# Side-chain changes in an antibody Fv modelled against an XRE family regulator

## The target and its site

The target is a DNA-binding transcriptional regulator of the XRE family from Microbacteriaceae. Its site is an arginine-rich surface formed by helices and a short loop, and the binder is an antibody Fv.

Target sequence: MTAQAADAARILGQQIRLARHANRMTAARLAELVDVSPRVITLIERGDPAVSLGNVLNAATHAGVPLFDITDPKTLSRMRQQGEQALTLVPSNVRNRRERELDGDF

Starting Fv: VH: EVQLVQSGAEVKKPGSSVKVSCKASGGTFSDNVGSWVRQAPGQGLEWMGVIDPKKGTTNYAQKFQGRVTITADESTSTAYMELSSLRSEDTAVYYCARSISTDDPFLSWGQGTLVTVSS VL: NFMLTQPHSVSESPGKTVTISCTRSSGSIDDDLIQWYQQRPGSAPTTVIYDDAERFSGVPDRFSGSIDSSSNSASLTISGLKTEDEADYYCQSYDYSLKVWVFGGGTKLTVL

Predicted complex (target, then binder):
């Protein structure tokens, strides 16, 4: 694991703890929301790389930590959709028309 | 930095009660979770219980269940610990300690309050 | 229901290194975070280490915390011992099943 990746995991864990503390939430309460044990929350907050990515991301969202500097679920979903467009060979005007019909307001 | 200031020393007779206060001061007051820890002369630290004033919930160590009552006044950022039916073995220094939640580390400690139980 | 067992006393000379152990009686030391508190004679405890190894604000880096899974114990290590380090030291952890804080019995550090 690179030093940068280790630092990133620790920083995200720190952000989760800080956000949980801002709401005076117990580790036990966050564990309940994520459906894990309090020990798993402890490992997440340490930045332990053995914890599943899903558990880390769930803890971040339940604690209110911005992912990619985004807290709004609609903005995060739009960013994902734009990434899907960038990975395709389909012309952008055809793809944008289909997504306007599905998403409604962009 | 948040400081915890406790009430002064007390001398009590067996069978009476004592109520110790712990006031948080310095910085922005959001309600804190307050634990109480005692230390008999020459002995170690013993956790007694905790209050979360915002939730209005308490939890006590089994040893003190039925004799200890922990309360808080959110408007003054003050917690209180009352221990009833005092015995000589209750002679101790009583500390309050602050944490952000009930399962988070202690961040600051009060100066301690000596309670002496003697006839 | 676990207990944390510490040696009653340890001693070492100024400038040397001392290690204070904290052994968990049941369950794994890895399950819950360990804190360390210092209490100088006549004073209130102060927080030295939290979350196993994180130094509290203002604590010198010669204080360190560690976990040893094989011995089911935590350790507080103090290098470059100074006479001012002479104090009682307590480990602490949370018991999630009983929802209570557990303290070790305390260790008196003497700096000779």
């Amino acid at each position: 694991m690179t030093a940068q990746a280790a630092d990133a995991a620790r920083i995200l864990g720190q952000q989760i703890r800080l956000a949980r503390h801002a709401n005076r939430m117990t580790a036990a309460r966050l564990a309940e929301l994520v459906d894990v044990s309090p020990r798993v929350i402890t490992l997440i907050e340490r930045g332990d790389p053995a914890v599943s990515l899903g558990n880390v991301l769930n803890a971040a969202t339940h604690a209110g930590v911005p992912l990619f500097d985004i807290t709004d679920p609609k903005t995060l979903s739009r960013m994902r959709q734009q990434g899907e467009q960038a990975l395709t060979l389909v012309p952008s005007n055809v793809r944008n028309r289909r997504e306007r019909e599905l998403d409604g307001d962009f | 930095e948040v400081q915890l200031v406790q009430s002064g020393a007390e001398v009590k007779k067996p069978g009476s009660s004592v109520k110790v206060s712990c006031k948080a001061s310095g910085g922005t007051f959001s309600d804190n979770v307050g634990s109480w820890v005692r230390q008999a002369p020459g002995q170690g630290l013993e956790w007694m219980g905790v209050i979360d004033p915002k939730k209005g919930t308490t939890n006590y160590a089994q040893k003190f269940q039925g004799r200890v009552t922990i309360t808080a006044d959110e408007s003054t950022s003050t917690a209180y610990m009352e221990l009833s039916s005092l015995r000589s073995e209750d002679t101790a220094v009583y500390y309050c300690a602050r944490s952000i939640s009930t399962d988070d580390p202690f961040l600051s400690w009060g100066q301690g309050t000596l309670v002496t139980v003697s006839s | 229901n676990f207990m944390l067992t510490q040696p009653h006393s340890v001693s070492e000379s100024p400038g040397k290194t001392v290690t204070i152990s904290c052994t968990r009686s049941s369950g794994s030391i890895d399950d819950d975070l360990i804190q360390w508190y210092q209490q100088r004679p006549g004073s209130a405890p102060t927080t030295v280490i939290y979350d196993d190894a994180e130094r509290f604000s203002g604590v010198p880096d010669r204080f360190s915390g560690s976990i040893d899974s094989s011995s089911n114990s935590a350790s507080l290590t103090i290098s470059g011992l100074k006479t001012e380090d002479e104090a009682d030291y307590y480990c602490q952890s949370y018991d999630y099943s009983l929802k209570v804080w557990v303290f070790g019995g305390g260790t008196k550090l003497t700096v000779l």

All structures and outcomes described here are computed, and experiments might show different effects on binding. Binder residues are labelled HC (heavy chain) or LC (light chain) and numbered sequentially along each chain; unlabelled residues belong to the target.

The target's helices contribute Arg10, Arg17, Arg20, His21, Ala27, Ala28, Pro38, Arg39, Thr42 and Arg46 to the site, and the loop adds Arg24, Met25 and Thr26. Each variant is built on and compared with the template, meaning the best design up to that point.

## Charged residues of LC CDR2 and the HC loops

Changing LC aspartate 51 to tryptophan is predicted to be deleterious. The aspartate forms a salt bridge with Arg17, whereas the variant cannot be placed reliably on the target. A bulky, uncharged indole cannot replace that charge pairing, which probably contributes to the loss. The starting design remains the template.

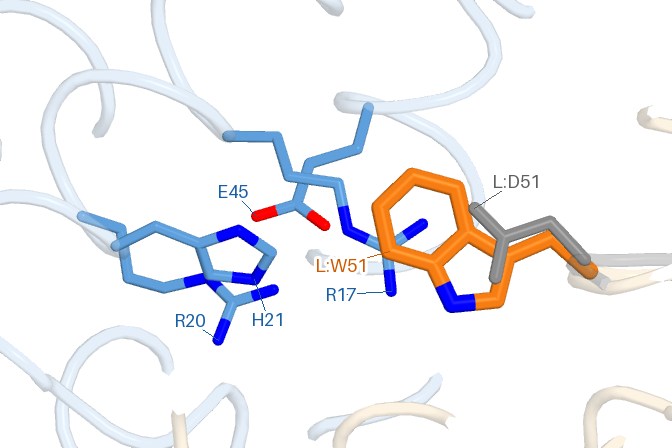
LC aspartate 51 (gray) to tryptophan (orange), with the variant laid onto the template's pose and target Arg17, Arg20, His21 and Glu45 in blue. These views use one predicted model apiece and draw its polar contacts as dashes; the text goes by what most predictions agree on, which may be fewer bonds.

With HC aspartate 103 changed to asparagine, the modelled interaction gets weaker. The aspartate lies against Thr26 and Ala27 and hydrogen bonds to the backbone of Ala27 and Ala28; the variant's binding geometry is uncertain. Asparagine is nearly the same size, so the likely issue is that its neutral amide accepts backbone hydrogen bonds less well than a carboxylate. The aspartate stays.

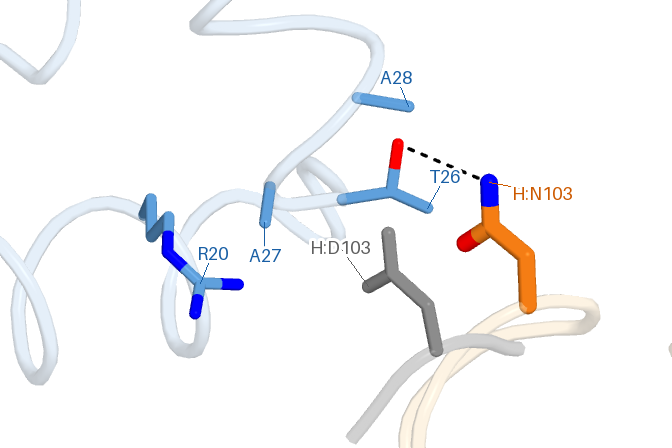
HC aspartate 103 to asparagine, with target Arg20, Thr26, Ala27 and Ala28.

The change of LC aspartate 51 to glutamate is predicted to be neutral. Glutamate keeps the salt bridge with Arg17, and a backbone hydrogen bond to Arg46 appears without evident benefit. The position seems to tolerate an extra methylene when the negative charge is preserved. The template is unchanged.

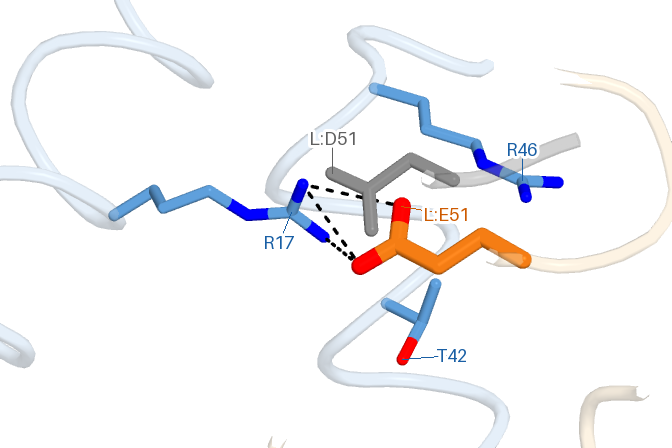
LC aspartate 51 to glutamate, with target Arg17, Thr42 and Arg46.

A variant combining HC lysine 54 to tryptophan with LC aspartate 51 to tryptophan is predicted to diminish binding. In the template, the lysine rests against the similarly charged Arg24 and the aspartate pairs with Arg17. The variant yields no dependable structure of the complex and is set aside. Because the LC change is unfavorable by itself, this result says little about tryptophan at HC position 54.

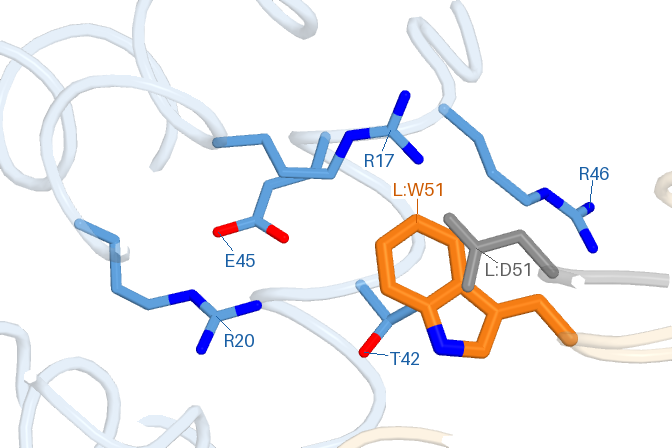
LC aspartate 51 to tryptophan in the double variant, with target Arg17, Arg20, Thr42, Glu45 and Arg46.

## HC contacts around the target's loop

Changing HC serine 101 to threonine is predicted to boost binding. Serine contacts Thr26, while threonine reaches both Thr26 and Arg24. Threonine retains the hydroxyl and adds a methyl group, which plausibly fills a small space against the loop. This variant becomes the template.

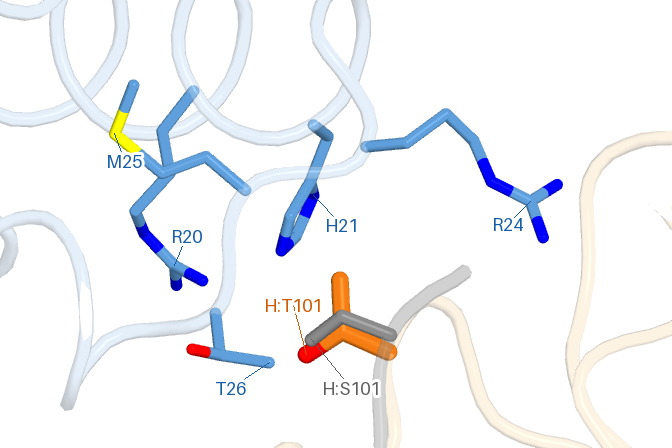
HC serine 101 to threonine, with target Arg20, His21, Arg24, Met25 and Thr26.

When HC serine 30 is changed to arginine, the modelled interaction stays about the same. Either residue makes a backbone hydrogen bond to Arg24, a contact that need not depend on the side chain. Elsewhere, the positive charge of HC Lys54 comes close to Arg24, with no clear net effect. The change is not carried forward.

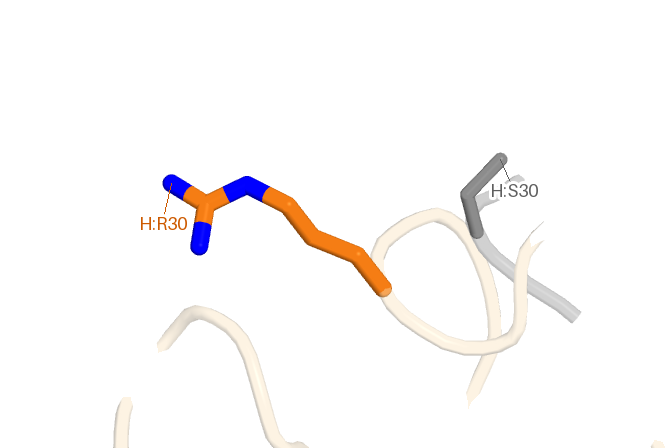
HC serine 30 to arginine, with no target residue near enough to be drawn.

The change of HC threonine 101 to phenylalanine is predicted to be strongly deleterious. Threonine fits against Arg24 and Thr26, but with phenylalanine the model does not settle on a binding arrangement. A space that accommodates a methyl group may be too tight for a phenyl ring. Threonine is retained.

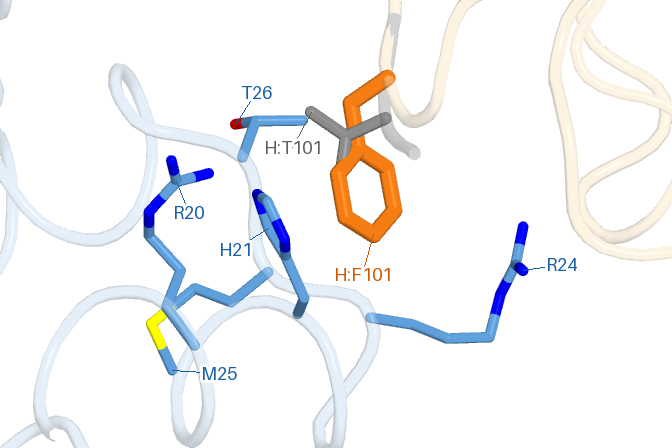
HC threonine 101 to phenylalanine, with target Arg20, His21, Arg24, Met25 and Thr26.

On changing HC aspartate 103 to asparagine together with HC aspartate 104 to tyrosine, the modelled interaction gets much weaker. In the template, HC Asp103 engages the backbone of Ala27 and Ala28, while HC Asp104 forms a salt bridge with Arg20 and both touches and hydrogen bonds to His21. The variant's contacts cannot be assigned with confidence. Removing both carboxylates probably deprives HC CDR3 of its polar anchoring, although this variant cannot apportion the loss. Neither change is kept.

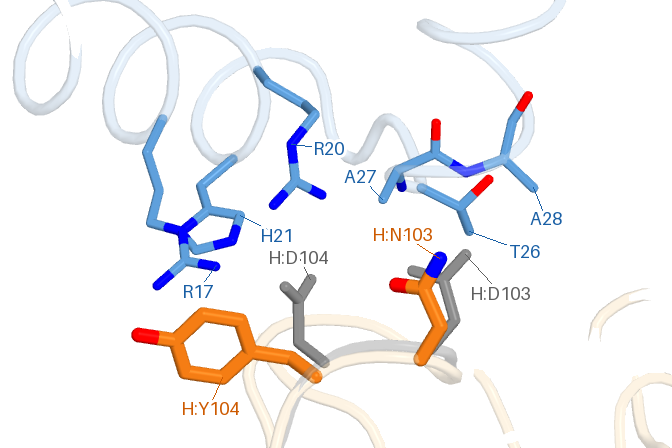
HC aspartate 103 to asparagine and HC aspartate 104 to tyrosine, laid onto the template's pose, with target Arg17, Arg20, His21, Thr26, Ala27 and Ala28.

Made alone, the change of HC aspartate 104 to tyrosine is predicted to diminish binding sharply. No reliable placement emerges, so it is unclear whether anything replaces the contacts with Arg20 and His21. Tyrosine can hydrogen bond, but it lacks the charge and compactness that seem to suit this spot. The template keeps its aspartate.

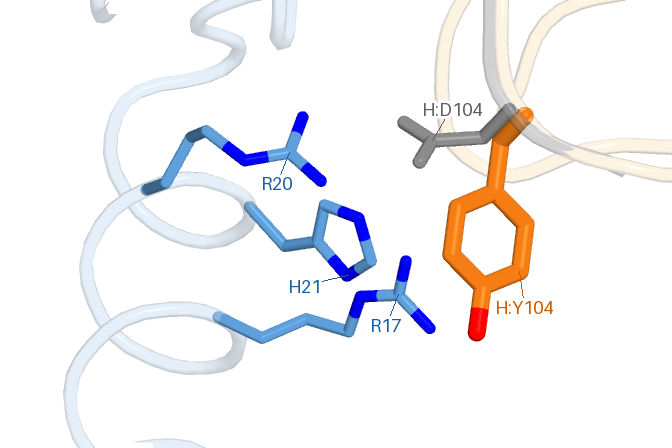
HC aspartate 104 to tyrosine, laid onto the template's pose, with target Arg17, Arg20 and His21.

Changing HC aspartate 103 to phenylalanine is predicted to be highly deleterious. The bound geometry is again unresolved, and a phenyl ring has no means of reproducing the side-chain hydrogen bonds to the backbone of Ala27 and Ala28. Taken with the smaller loss for asparagine, this suggests a need for a small hydrogen-bond acceptor, preferably a charged one. The variant is dropped.

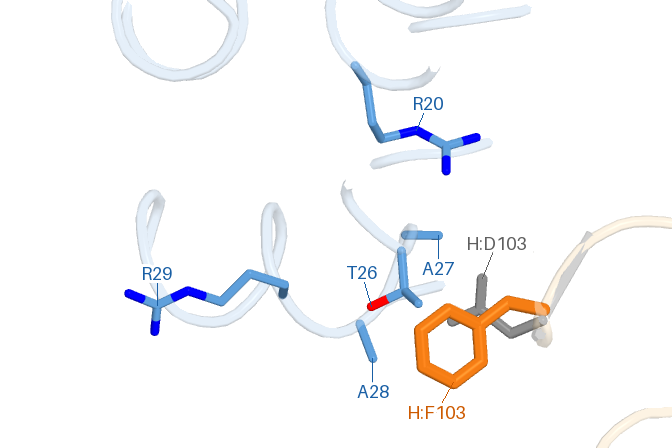
HC aspartate 103 to phenylalanine, laid onto the template's pose, with target Arg20, Thr26, Ala27, Ala28 and Arg29.

With HC lysine 54 changed to tyrosine, the modelled interaction gets stronger. Both side chains lie against Arg24, but tyrosine offers an aromatic surface without a positive charge, probably making it a better neighbor for arginine. The surrounding contacts also shift: HC Asp31 trades its backbone hydrogen bond to Arg24 for a salt bridge, and HC Asp52 loses its salt bridge to the same residue. HC Tyr54 joins HC Thr101 in the template.

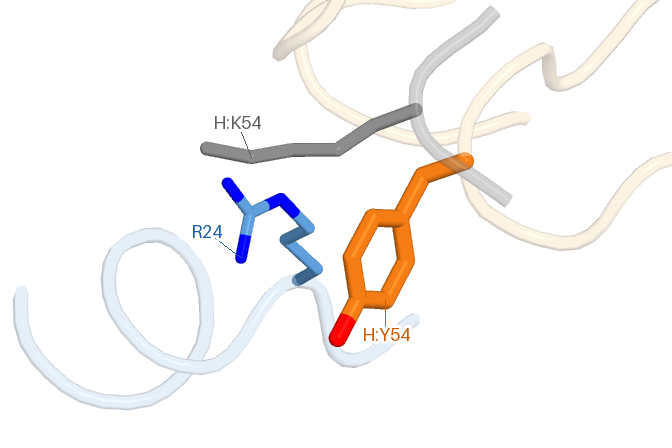
HC lysine 54 to tyrosine, with target Arg24.

## LC CDR1 and HC CDR3

Together, LC aspartate 32 to serine and LC leucine 33 to valine are predicted to be strongly beneficial. The aspartate has no consistent contact with the target, and the serine only grazes Arg39. Valine, like leucine, sits against Thr42. Nearby, LC Asp51 gains contact with Thr42 and LC Asp52 gains a salt bridge with Arg39, so the smaller side chains may let LC CDR2 fit the target more closely. Neither change can be credited separately, and both enter the template.

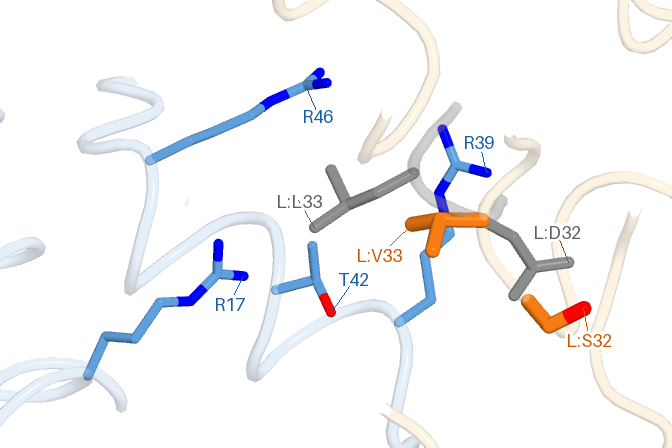
LC aspartate 32 to serine and LC leucine 33 to valine, with target Arg17, Arg39, Thr42 and Arg46.

On this template, changing HC threonine 101 to phenylalanine is predicted to diminish binding greatly. Threonine here contacts Met25 and Thr26, and the ring extends to His21 and Arg24 as well. Although HC Asp52 regains its salt bridge with Arg24, HC Lys55 loses its hydrogen bond to the Arg24 backbone and HC Asp104 no longer rests against His21. The ring appears to win its broader contact at its neighbors' expense, and it is not adopted.

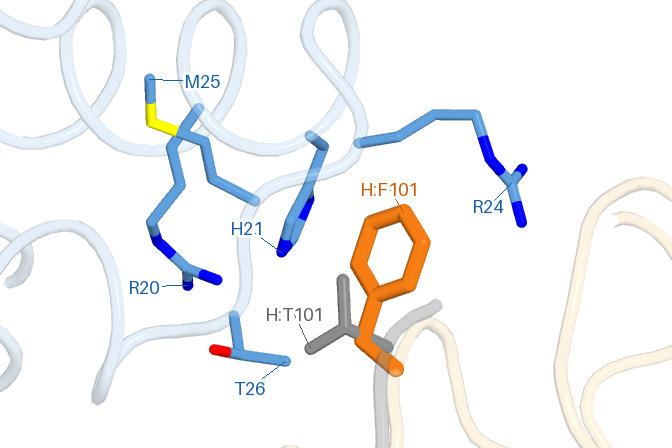
HC threonine 101 to phenylalanine on the updated template, with target Arg20, His21, Arg24, Met25 and Thr26.

In the same background, HC aspartate 104 to tyrosine is predicted to be severely deleterious. The Fv docks differently, with the tyrosine against Ala86, Leu89 and Arg100, whereas the aspartate engages Arg20 and His21. This relocation more likely reflects the loss of an anchor than a useful second site. The template stands.

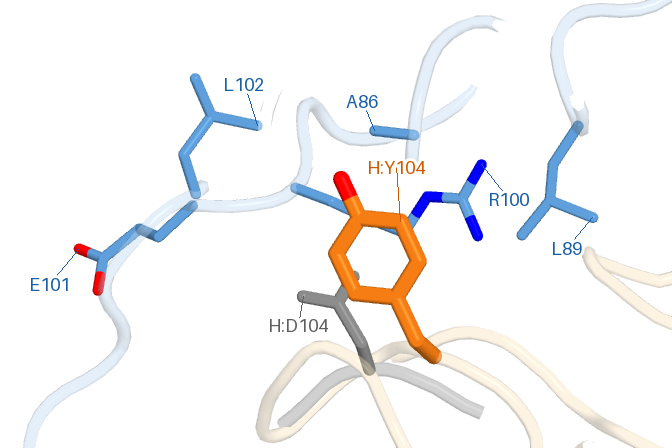
HC aspartate 104 to tyrosine, with the template binder laid onto the variant's pose beside target Ala86, Leu89, Arg100, Glu101 and Leu102.

## Positions facing Arg24, Thr42 and Arg46

Pairing HC lysine 55 to asparagine with LC alanine 53 to tryptophan is predicted to be neutral. The lysine hydrogen bonds to the Arg24 backbone, while the shorter asparagine makes no lasting contact. Tryptophan lies against Arg46, which alanine scarcely reaches. A loss and a gain may cancel, or both may be minor. Neither change is carried forward.

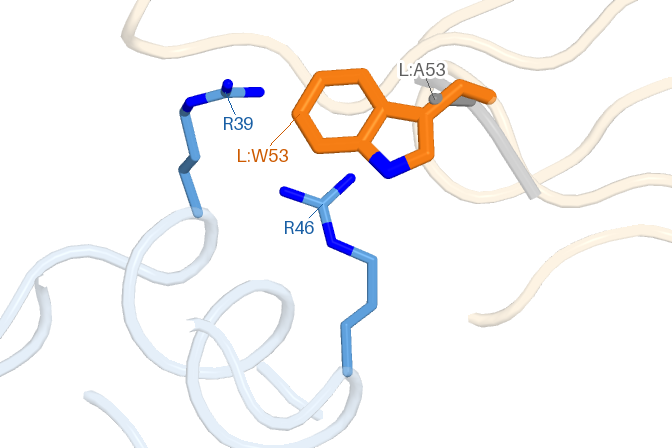
LC alanine 53 to tryptophan, with target Arg39 and Arg46.

When LC valine 33 is changed back to leucine and LC aspartate 51 to glutamate, the modelled interaction gets weaker. Leucine contacts Arg39 in addition to Thr42, and glutamate preserves the aspartate's contacts with Arg17, Thr42 and Arg46. However, LC Asp52 loses its salt bridge with Arg46, and LC Glu54 switches from Arg10 to Arg46. The longer side chains may disturb this charged network. Glutamate's neutrality in the starting design casts suspicion on leucine, but the effects are not separated here. The template is retained.

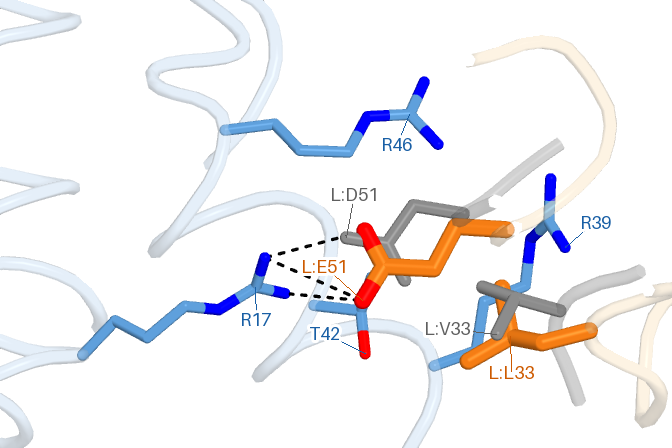
LC valine 33 to leucine and LC aspartate 51 to glutamate, with target Arg17, Arg39, Thr42 and Arg46.

Changing LC valine 33 to alanine leaves predicted binding essentially unchanged. Valine sits against Thr42, whereas alanine only brushes Thr42 and Arg39. Close packing by this side chain therefore seems to contribute little. Valine remains in the template.

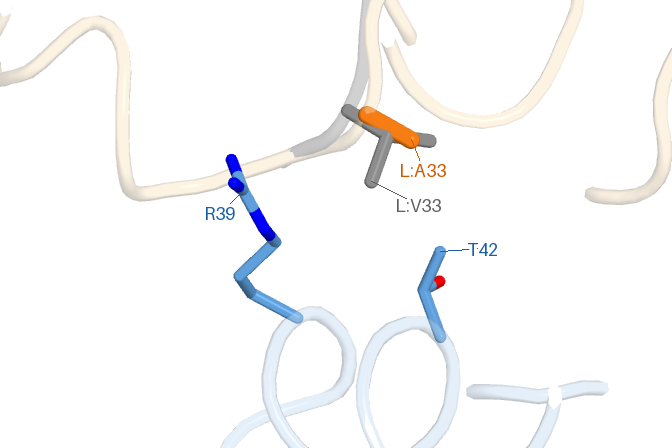
LC valine 33 to alanine, with target Arg39 and Thr42.

## The interface as a whole

The best design of the series carries HC lysine 54 to tyrosine, HC serine 101 to threonine, LC aspartate 32 to serine and LC leucine 33 to valine. Its predicted binding is much stronger than that of the starting design, and its interface is modelled with confidence.

Final Fv: VH: EVQLVQSGAEVKKPGSSVKVSCKASGGTFSDNVGSWVRQAPGQGLEWMGVIDPYKGTTNYAQKFQGRVTITADESTSTAYMELSSLRSEDTAVYYCARSITTDDPFLSWGQGTLVTVSS VL: NFMLTQPHSVSESPGKTVTISCTRSSGSIDDSVIQWYQQRPGSAPTTVIYDDAERFSGVPDRFSGSIDSSSNSASLTISGLKTEDEADYYCQSYDYSLKVWVFGGGTKLTVL

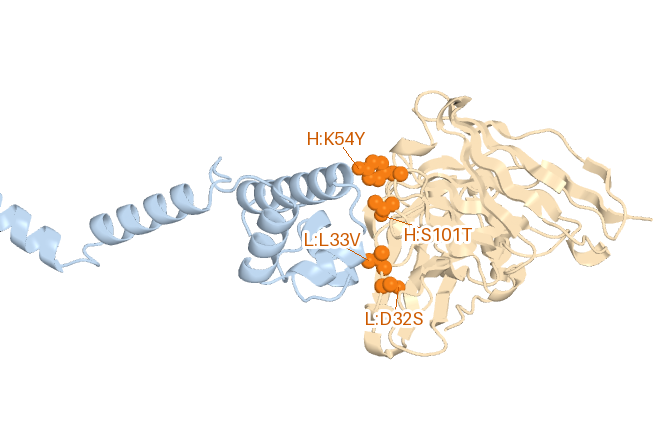
The whole final complex, with the target in pale blue, the binder in pale orange and the side chains that differ from the start as orange spheres.

The predictions favor a binder that meets this basic surface with well-placed carboxylates. HC Asp104 engages Arg20 and His21, HC Asp103 holds the backbone of Ala27 and Ala28, and LC Asp51 pairs with Arg17, a role glutamate can also fill in the starting design. Further salt bridges, from positions not varied here, join HC Asp31 to Arg24, LC Asp30 to Arg39, LC Asp52 to Arg39 and Arg46, and LC Glu54 to Arg10. Also unvaried are HC Ile100, which lies against His21, and LC Tyr96, which covers Ala28 and Pro38.

Around these contacts, the models prefer tyrosine over lysine at HC position 54, beside Arg24, and threonine at HC position 101, against the target's loop. They also favor a compact pair in LC CDR1, with serine at position 32 and valine or alanine at position 33. They argue against aromatic replacements at HC positions 101, 103 and 104 or LC position 51, against even the similarly sized asparagine at HC position 103, and against lengthening LC side chains 33 and 51 together.